Mutating an antibody Fv against acyl-CoA-binding protein

The target is a bacterial acyl-CoA-binding protein: MVDLKTQFESAAQEAQRLPKKPDNDTLLRLYALYKQATIGNATGKRPGFTDPVGRAKFDAWEKIKGMTAEQAMQKYIELVNQLKSS

The starting Fv, numbered sequentially along each chain: VH: QVQLQQSGPRLVRPSQTLSLTCAISGDSVSNDELAWSWIRQSPSRGLEWLGRTYYIVKWFNDYAVSVKSRITVNPDTSRNQFTLQLNSVTPEDTALYYCARSPAGPFGWLHLILDYWGQGTLVTVSS VL: QSALTQPASVSGSPGQSITISCTGTSSDIGGGDYVNWYQQHPDKAPKVLLYEVSKRPSGVSSRFSGSKSGNTASLTISGLQAEDQADYHCSSYARGSPWVFGGGTKLTVL

Backbone model:
Amino acid sequence: MVDLKTQFESAAQEAQRLPKKPDNDTLLRLYALYKQATIGNATGKRPGFTDPVGRAKFDAWEKIKGMTAEQAMQKYIELVNQLKSS
Amino acid sequence: QVQLQQSGPRLVRPSQTLSLTCAISGDSVSNDELAWSWIRQSPSRGLEWLGRTYYIVKWFNDYAVSVKSRITVNPDTSRNQFTLQLNSVTPEDTALYYCARSPAGPFGWLHLILDYWGQGTLVTVSS
Amino acid sequence: QSALTQPASVSGSPGQSITISCTGTSSDIGGGDYVNWYQQHPDKAPKVLLYEVSKRPSGVSSRFSGSKSGNTASLTISGLQAEDQADYHCSSYARGSPWVFGGGTKLTVL
Repeated sequence: MVDLKTQFESAAQEAQRLPKKPDNDTLLRLYALYKQATIGNATGKRPGFTDPVGRAKFDAWEKIKGMTAEQAMQKYIELVNQLKSS
Repeated sequence: QVQLQQSGPRLVRPSQTLSLTCAISGDSVSNDELAWSWIRQSPSRGLEWLGRTYYIVKWFNDYAVSVKSRITVNPDTSRNQFTLQLNSVTPEDTALYYCARSPAGPFGWLHLILDYWGQGTLVTVSS
Repeated sequence: QSALTQPASVSGSPGQSITISCTGTSSDIGGGDYVNWYQQHPDKAPKVLLYEVSKRPSGVSSRFSGSKSGNTASLTISGLQAEDQADYHCSSYARGSPWVFGGGTKLTVL
């Protein structure tokens, strides 16, 4: 069995070479899962009103607060696999 | 201020390996929001992306199909640079070679622009 | 064999507007909103002019605008100035490749 971390690393590369570039909502989901898997829970200050992209990224990451690194890796892999087959 | 400074030989014989270096200042080659590419330009083919290296959870490479059997792009974190090696060159590899950076993209996906470019190195492949 | 088709040259007079086309397929330009435009003056590296079809980086004049319909993207330069004389390159995301480029368009300002 290829370990979870190796599968996650492969998925992270595949996410950059998908057959079709994902829409912004899907990119936000990938971002949040990536951050939760690699750093853990969102901390720090929510970006200000003049940074709407930064706010969206922080909010998506904070929404999955408490998800374990292993759960985040698994969901990331699943999402990338879905995107590869579309 | 981000700057990309290229170096390497300008004449390479057929069948040998073309090697170029791109030194980075004002940023880190290991920045996991960025990607580092090589592009070449010739009168007959115009601009042609060759490959990139980037660090996300580990080092990865993506290469253009046209060259992927011959190309290697390597980071060098100790010197804050990245290199191009193109094996088994022919005169058709004669071109102006550029290195370039992709900035942080929205939502963590690598951006699809090339915002800082090196000065260019004209490499001639001939006997 | 560039993946995207651009006219080889276009020309215009100062003050006029010109449009440069970039045509691909549903696998690249038609597959999403990831078309970029680069300006290249003689003996200089390309400089990003537009990204994501129509977005301008900081420092790029609002005289440059972009659009897309189906498999064709367009760069429009209004109020043409002598300094706009340059080569213009389009690029797009294509299936599995971050960049495919057009052949380039030489703009002459008369």

Every structure and binding effect described here is predicted by computation, not measured.

Problem. In the starting Fv, the first parent, VH Val57 rests against target Phe8, Glu9 and Tyr34. VH Gly108 grazes target Gln16, Tyr31 and Lys57, and the VH Leu110 backbone hydrogen-bonds to Gln16. Would a mutant combining VH Val57 to Tyr, Gly108 to Gln and Leu110 to Thr bind better or worse?

Solution. Worse, by prediction, so the parent stays. VH Tyr57 adds contacts with target Lys5 and Thr38, but VH Gln108 and Thr110 only brush Gln16, and position 110 loses its hydrogen bond. No single mutation can be blamed.

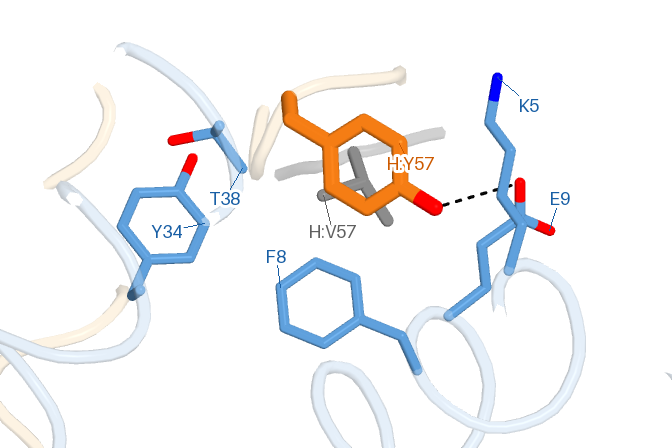
VH Val57 (gray) to Tyr (orange), with target Lys5, Phe8, Glu9, Tyr34 and Thr38 (blue). In every panel, a dashed line is a polar contact in that particular model; the text counts only contacts that most of the models share.

Problem. Would you expect VH Val57 to Lys alone, at that same CDR-H2 contact, to loosen the binder's hold?

Solution. Yes, the modelled hold loosens. The lysine meets target Thr38 and leaves Phe8, Glu9 and Tyr34. A compact hydrophobic side chain probably suits this partly aromatic patch better than a long, charged one.

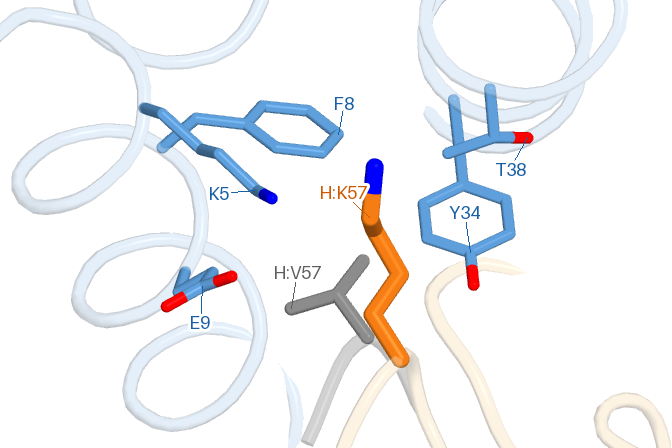
VH Val57 to Lys, with target Phe8, Glu9, Tyr34 and Thr38.

Problem. VH Phe60 lies against target Glu9 and Gln13, VH Gly108 makes only glancing contacts, and VL Tyr93 hydrogen-bonds to the target Leu18 backbone. In the model, do VH Phe60 to Ser, VH Gly108 to Ser and VL Tyr93 to Arg together tighten or loosen the complex?

Solution. Neither; the modelled binding is about the same, and the parent stays. VH Ser60 hydrogen-bonds to target Gln13 and VH Ser108 to Gln16, while VL Arg93 keeps the Leu18 bond. New polar contacts may offset the lost aromatic packing.

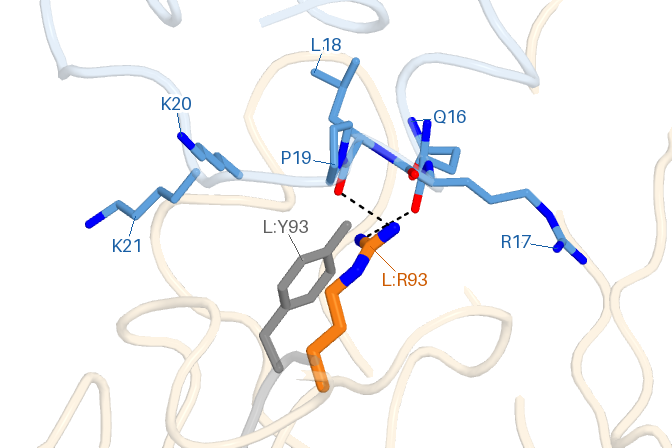
VL Tyr93 to Arg, with target Gln16 through Lys21.

Problem. VH Lys58 in CDR-H2 leans on target Glu9. Would the VH Lys58 to Tyr mutant bind better or worse than the parent?

Solution. Far worse, by prediction. The model cannot place this mutant reliably, so its contacts offer no explanation. Losing a positive charge beside the acidic Glu9 is one possibility.

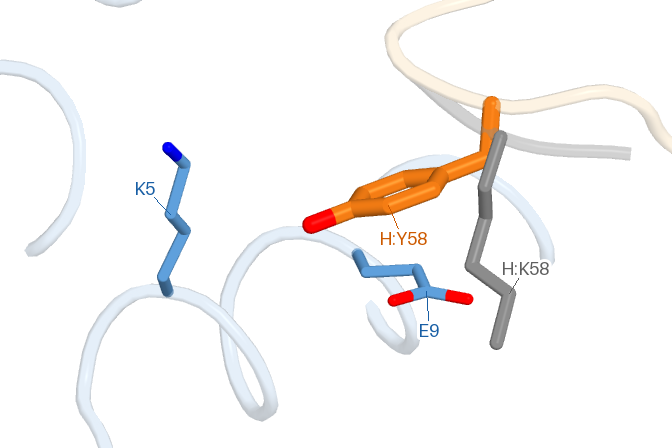
VH Lys58 to Tyr, with target Lys5 and Glu9.

Problem. VH Ile56 in CDR-H2 touches target Gln16 and Tyr34. Would you expect VH Ile56 to Met to loosen the hold?

Solution. No, the predicted hold tightens, and this mutant becomes the parent. Methionine touches only target Tyr34, so added contacts do not explain the gain. An unbranched, flexible chain may settle more easily against the ring.

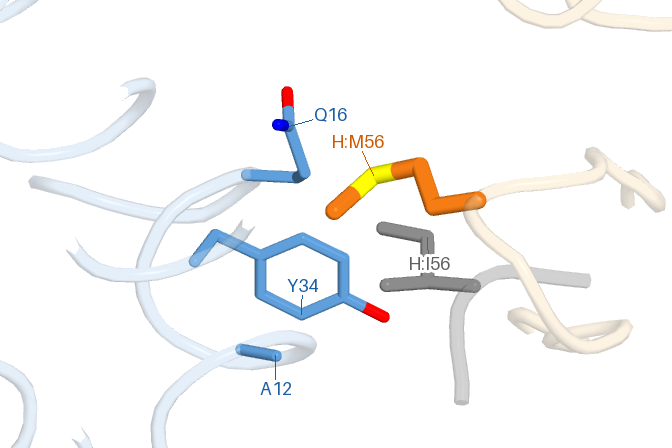
VH Ile56 to Met, with target Ala12, Gln16 and Tyr34.

Problem. VL Arg95 in CDR-L3 just brushes target Pro19. In the model, does VL Arg95 to Gly tighten or loosen the complex?

Solution. It loosens the modelled complex. Glycine still grazes Pro19, but VH Arg52 loses its hydrogen bond to the target Gln16 backbone. A more flexible loop might disturb its neighbours.

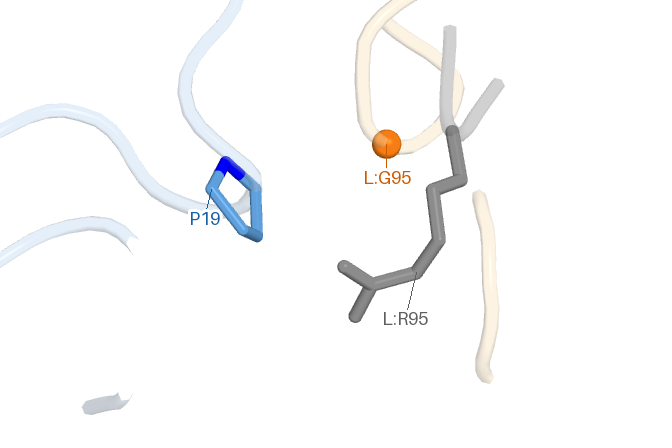
VL Arg95 to Gly, with target Pro19.

Problem. In this parent, VH Phe60 of CDR-H2 rests on target Gln13. Would the VH Phe60 to Gln mutant bind better or worse?

Solution. Predicted binding is worse, although glutamine keeps that contact and hydrogen-bonds to the target Glu9 backbone. The ring may cover this helix better; serine is tolerated, but is tried only alongside other mutations.

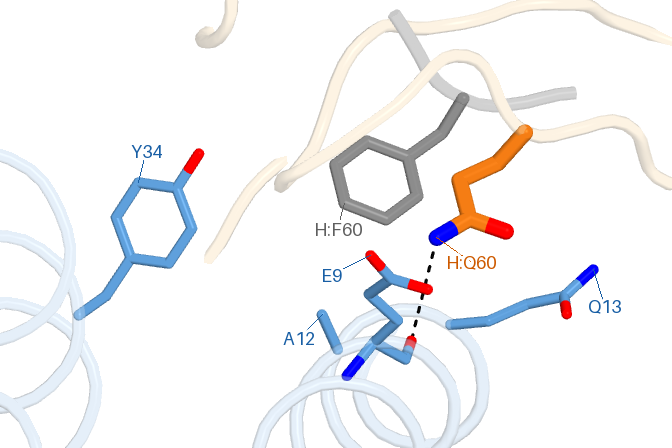
VH Phe60 to Gln, with target Glu9, Ala12, Gln13 and Tyr34.

Problem. VH Met56 touches target Tyr34, and VL Arg95 grazes target Pro19. VL Tyr34 in CDR-L1 lies along target Lys21 and hydrogen-bonds to its backbone. Would you expect VH Met56 to Gln, VL Tyr34 to Phe and VL Arg95 to Gly together to loosen the hold?

Solution. No, the computed hold tightens, and all three pass into the new parent. VH Gln56 stays on target Tyr34, VL Phe34 stays on Lys21 without the hydrogen bond, and VL Gly95 has no lasting contact. VH Leu110 now reaches target Leu27. Since the glycine hurts alone, the gain plausibly comes from the other mutations or the combination.

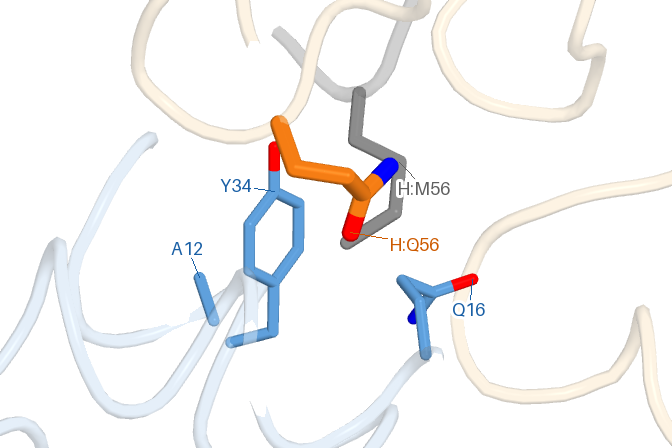
VH Met56 to Gln, with target Ala12, Gln16 and Tyr34.

Problem. VL Phe34 lies against target Lys21. In the model, does VL Phe34 to Ser tighten or loosen the complex?

Solution. Neither; predicted binding is about the same, and phenylalanine stays. Serine makes no stable contact, which suggests that the ring's packing against Lys21 contributes little.

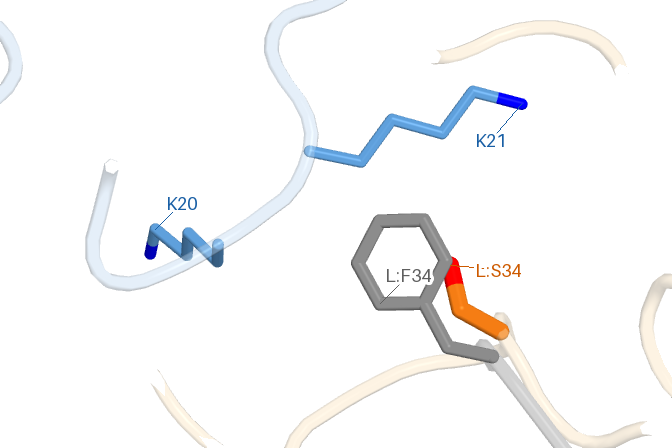
VL Phe34 to Ser, with target Lys20 and Lys21.

Problem. VH Phe107 in CDR-H3 sits among target Leu27, Leu28, Tyr31 and Lys57. Would the VH Phe107 to Leu mutant bind better or worse than the parent?

Solution. Better, by prediction, and it becomes the parent. Leucine touches the same residues, so the likely difference is shape: a smaller aliphatic group may fit this largely hydrophobic helical surface with less strain.

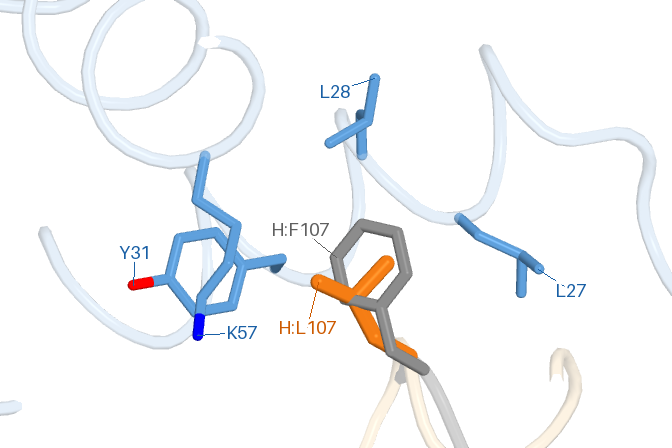
VH Phe107 to Leu, with target Leu27, Leu28, Tyr31 and Lys57.

Problem. The backbone of VH Gly105 in CDR-H3 hydrogen-bonds to target Gln16. Would you expect VH Gly105 to Ile to loosen the hold?

Solution. Yes, the predicted hold loosens greatly. Isoleucine keeps the bond and presses against Gln16, while VH Trp109 loses its contact there. A branched side chain probably crowds a loop that benefits from glycine's small size.

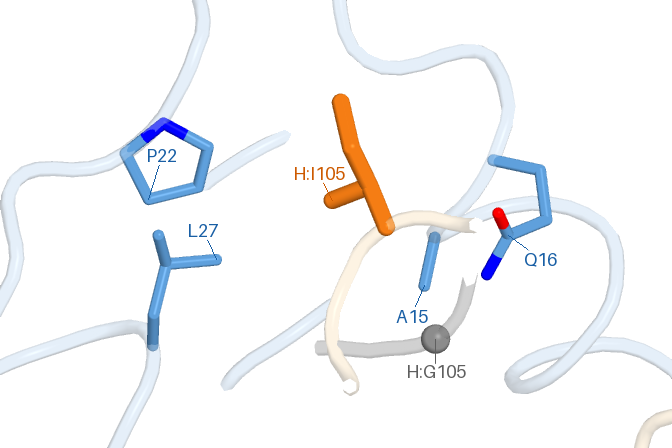
VH Gly105 to Ile, the parent overlaid on the new pose, with target Ala15, Gln16, Pro22 and Leu27.

Problem. In the model, does VH Gly105 to Phe, at the same contact with target Gln16, tighten or loosen the complex?

Solution. It loosens the modelled complex. The backbone bond survives and the ring reaches target Ala15, Leu27 and Leu30, but the binder shifts. VH Asp32 loses its hydrogen bond to target Tyr34, as does VH Arg52 to the Gln16 backbone. Making room for the ring apparently costs more than it returns.

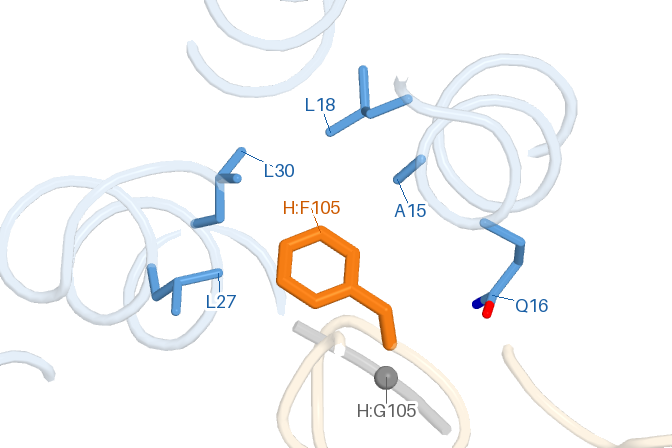
VH Gly105 to Phe, with target Ala15, Gln16, Leu18, Leu27 and Leu30.

Problem. VL Tyr93 in CDR-L3 hydrogen-bonds to the backbone of target Arg17 and Leu18 and rests against Leu18. Would the VL Tyr93 to Asn mutant bind better or worse?

Solution. Worse than the parent, in the model. Asparagine has no lasting contact; though polar, it is probably too short to reach this target loop.

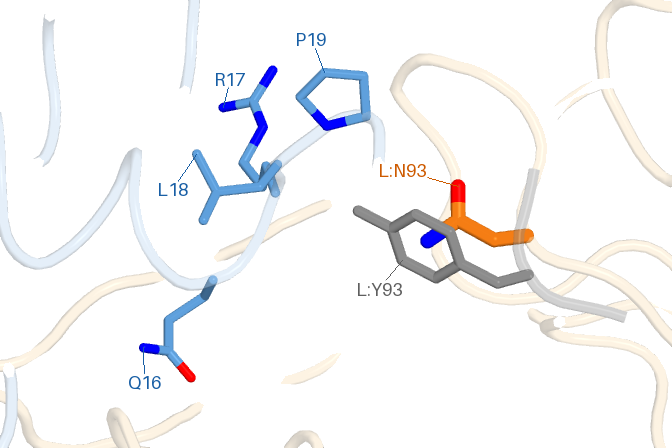
VL Tyr93 to Asn, with target Gln16 through Pro19.

Problem. VH Gln56 touches target Tyr34, VH Gly105 bonds to target Gln16, and VH Pro106 sits against target Leu30 and Tyr31. Would you expect VH Gln56 to Leu, Gly105 to Phe and Pro106 to Gly together to loosen the hold?

Solution. Yes, the computed hold loosens. VH Leu56 and Phe105 touch more of the target, but VH Gly106 only skims it, and VH Trp109 loses target Leu18 and its bond to the Ala15 backbone. CDR-H3 seems less well seated, though the mutations' effects cannot be separated.

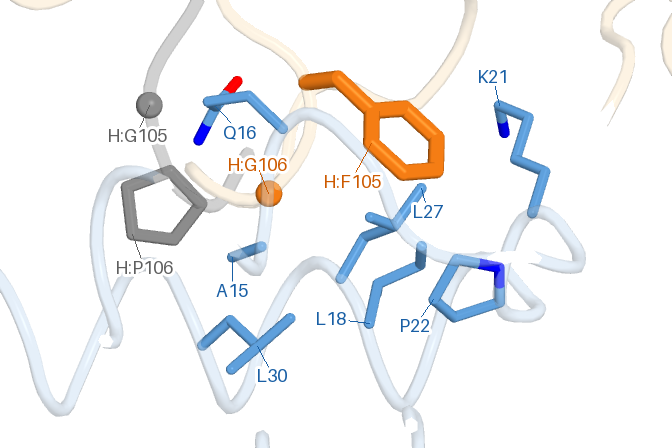
VH Gly105 to Phe and Pro106 to Gly, the parent overlaid on the new pose, with target Gln16, Leu18, Lys21, Pro22 and Leu30.

Problem. VH Val57 contacts target Phe8, Glu9 and Tyr34, its backbone bonding to that tyrosine. VH Gly105 bonds to target Gln16, and VL Phe34 touches target Lys21. In the model, do VH Val57 to Thr, VH Gly105 to Lys and VL Phe34 to Met tighten or loosen the complex?

Solution. They loosen the modelled complex greatly. VH Thr57 hydrogen-bonds to target Glu9 but leaves Phe8 and Tyr34. VH Lys105 bonds to target Tyr34, which loses VH Asp32. VL Met34 stays on target Lys21, whose salt bridge to VL Glu52 breaks. The VH mutations are the likelier causes, since VL position 34 tolerates serine.

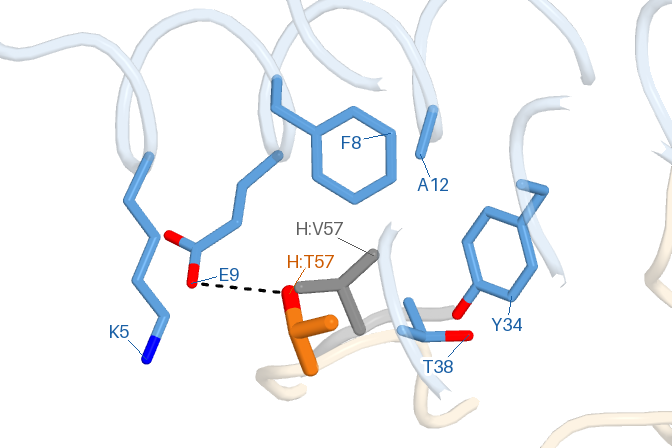
VH Val57 to Thr, with target Phe8, Glu9, Ala12 and Tyr34.

Problem. The VL Tyr93 side chain bonds to the backbone of target Arg17 and Leu18 and leans on Leu18. Would the VL Tyr93 to Met mutant bind the target better or worse than the parent?

Solution. Far worse, by prediction. Methionine merely grazes Leu18 and loses the hydrogen bonds. Taken with arginine and asparagine, this suggests that the position needs both reach and a hydrogen-bond donor.

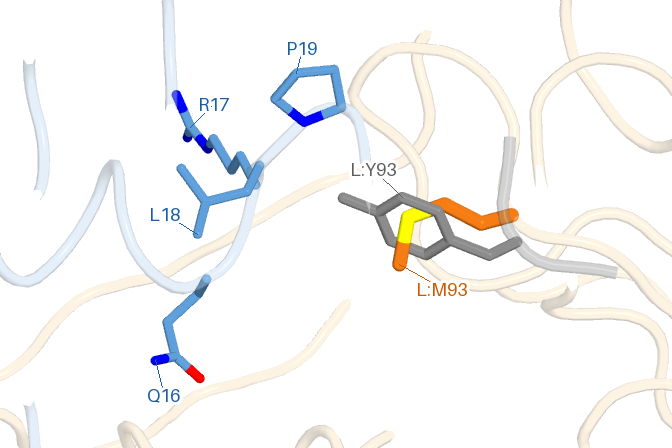
VL Tyr93 to Met, with target Gln16 through Pro19.

Problem. VH Gln56 touches target Tyr34, VH Ser102 in CDR-H3 has no stable contact, and VH Leu107 sits among target Leu27, Leu28, Tyr31 and Lys57. Would you expect VH Gln56 to Phe, Ser102 to Gln and Leu107 to Phe together to loosen the hold?

Solution. Yes, the predicted hold loosens greatly. VH Phe56 adds target Ala12, but VH Phe107 loses Tyr31, and the VH Val57 backbone loses its bond to target Tyr34. VH Gln102 stays out of contact. Undoing the favorable leucine probably contributes, though the other mutations may too.

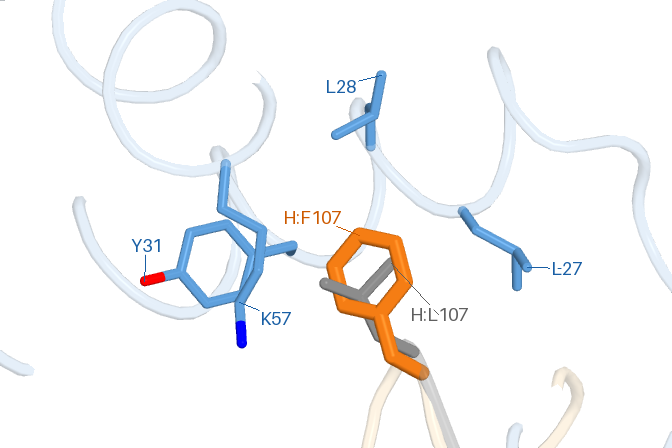
VH Leu107 to Phe, with target Leu27, Leu28, Tyr31 and Lys57.

The best design carries VH Ile56 to Gln, VH Phe107 to Leu, VL Tyr34 to Phe and VL Arg95 to Gly, and is predicted to bind far better than the start: VH: QVQLQQSGPRLVRPSQTLSLTCAISGDSVSNDELAWSWIRQSPSRGLEWLGRTYYQVKWFNDYAVSVKSRITVNPDTSRNQFTLQLNSVTPEDTALYYCARSPAGPLGWLHLILDYWGQGTLVTVSS VL: QSALTQPASVSGSPGQSITISCTGTSSDIGGGDFVNWYQQHPDKAPKVLLYEVSKRPSGVSSRFSGSKSGNTASLTISGLQAEDQADYHCSSYAGGSPWVFGGGTKLTVL

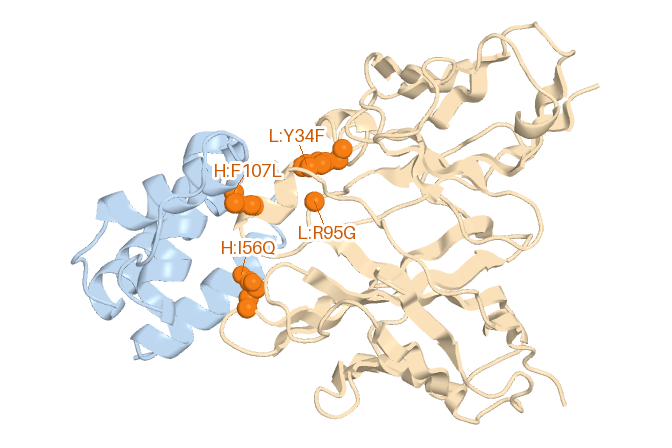
The final complex, target pale blue and binder pale orange, with side chains that differ from the start as orange spheres.

The predictions favor an interface carried by CDR-H2, CDR-H3 and VL Tyr93. In VH, they favor an unbranched residue at 56 against target Tyr34, a compact hydrophobic Val57 by target Phe8, a positive Lys58 by target Glu9 and an aromatic Phe60 over target Gln13. CDR-H3 fares best with a tiny Gly105 beside target Gln16, and with hydrophobic Pro106, Leu107 and Trp109 covering the surface around target Leu27 and Tyr31. In VL, position 93 favors a long hydrogen-bond donor that reaches the target Leu18 backbone, while position 34 is more forgiving.

The predictions argue against bulk at VH 105, lysine at VH 57, tyrosine at VH 58, a return to phenylalanine at VH 107, and short or nonpolar residues at VL 93. They also caution against chasing extra contacts at the expense of the hydrogen bonds already made to target Gln16 and Tyr34.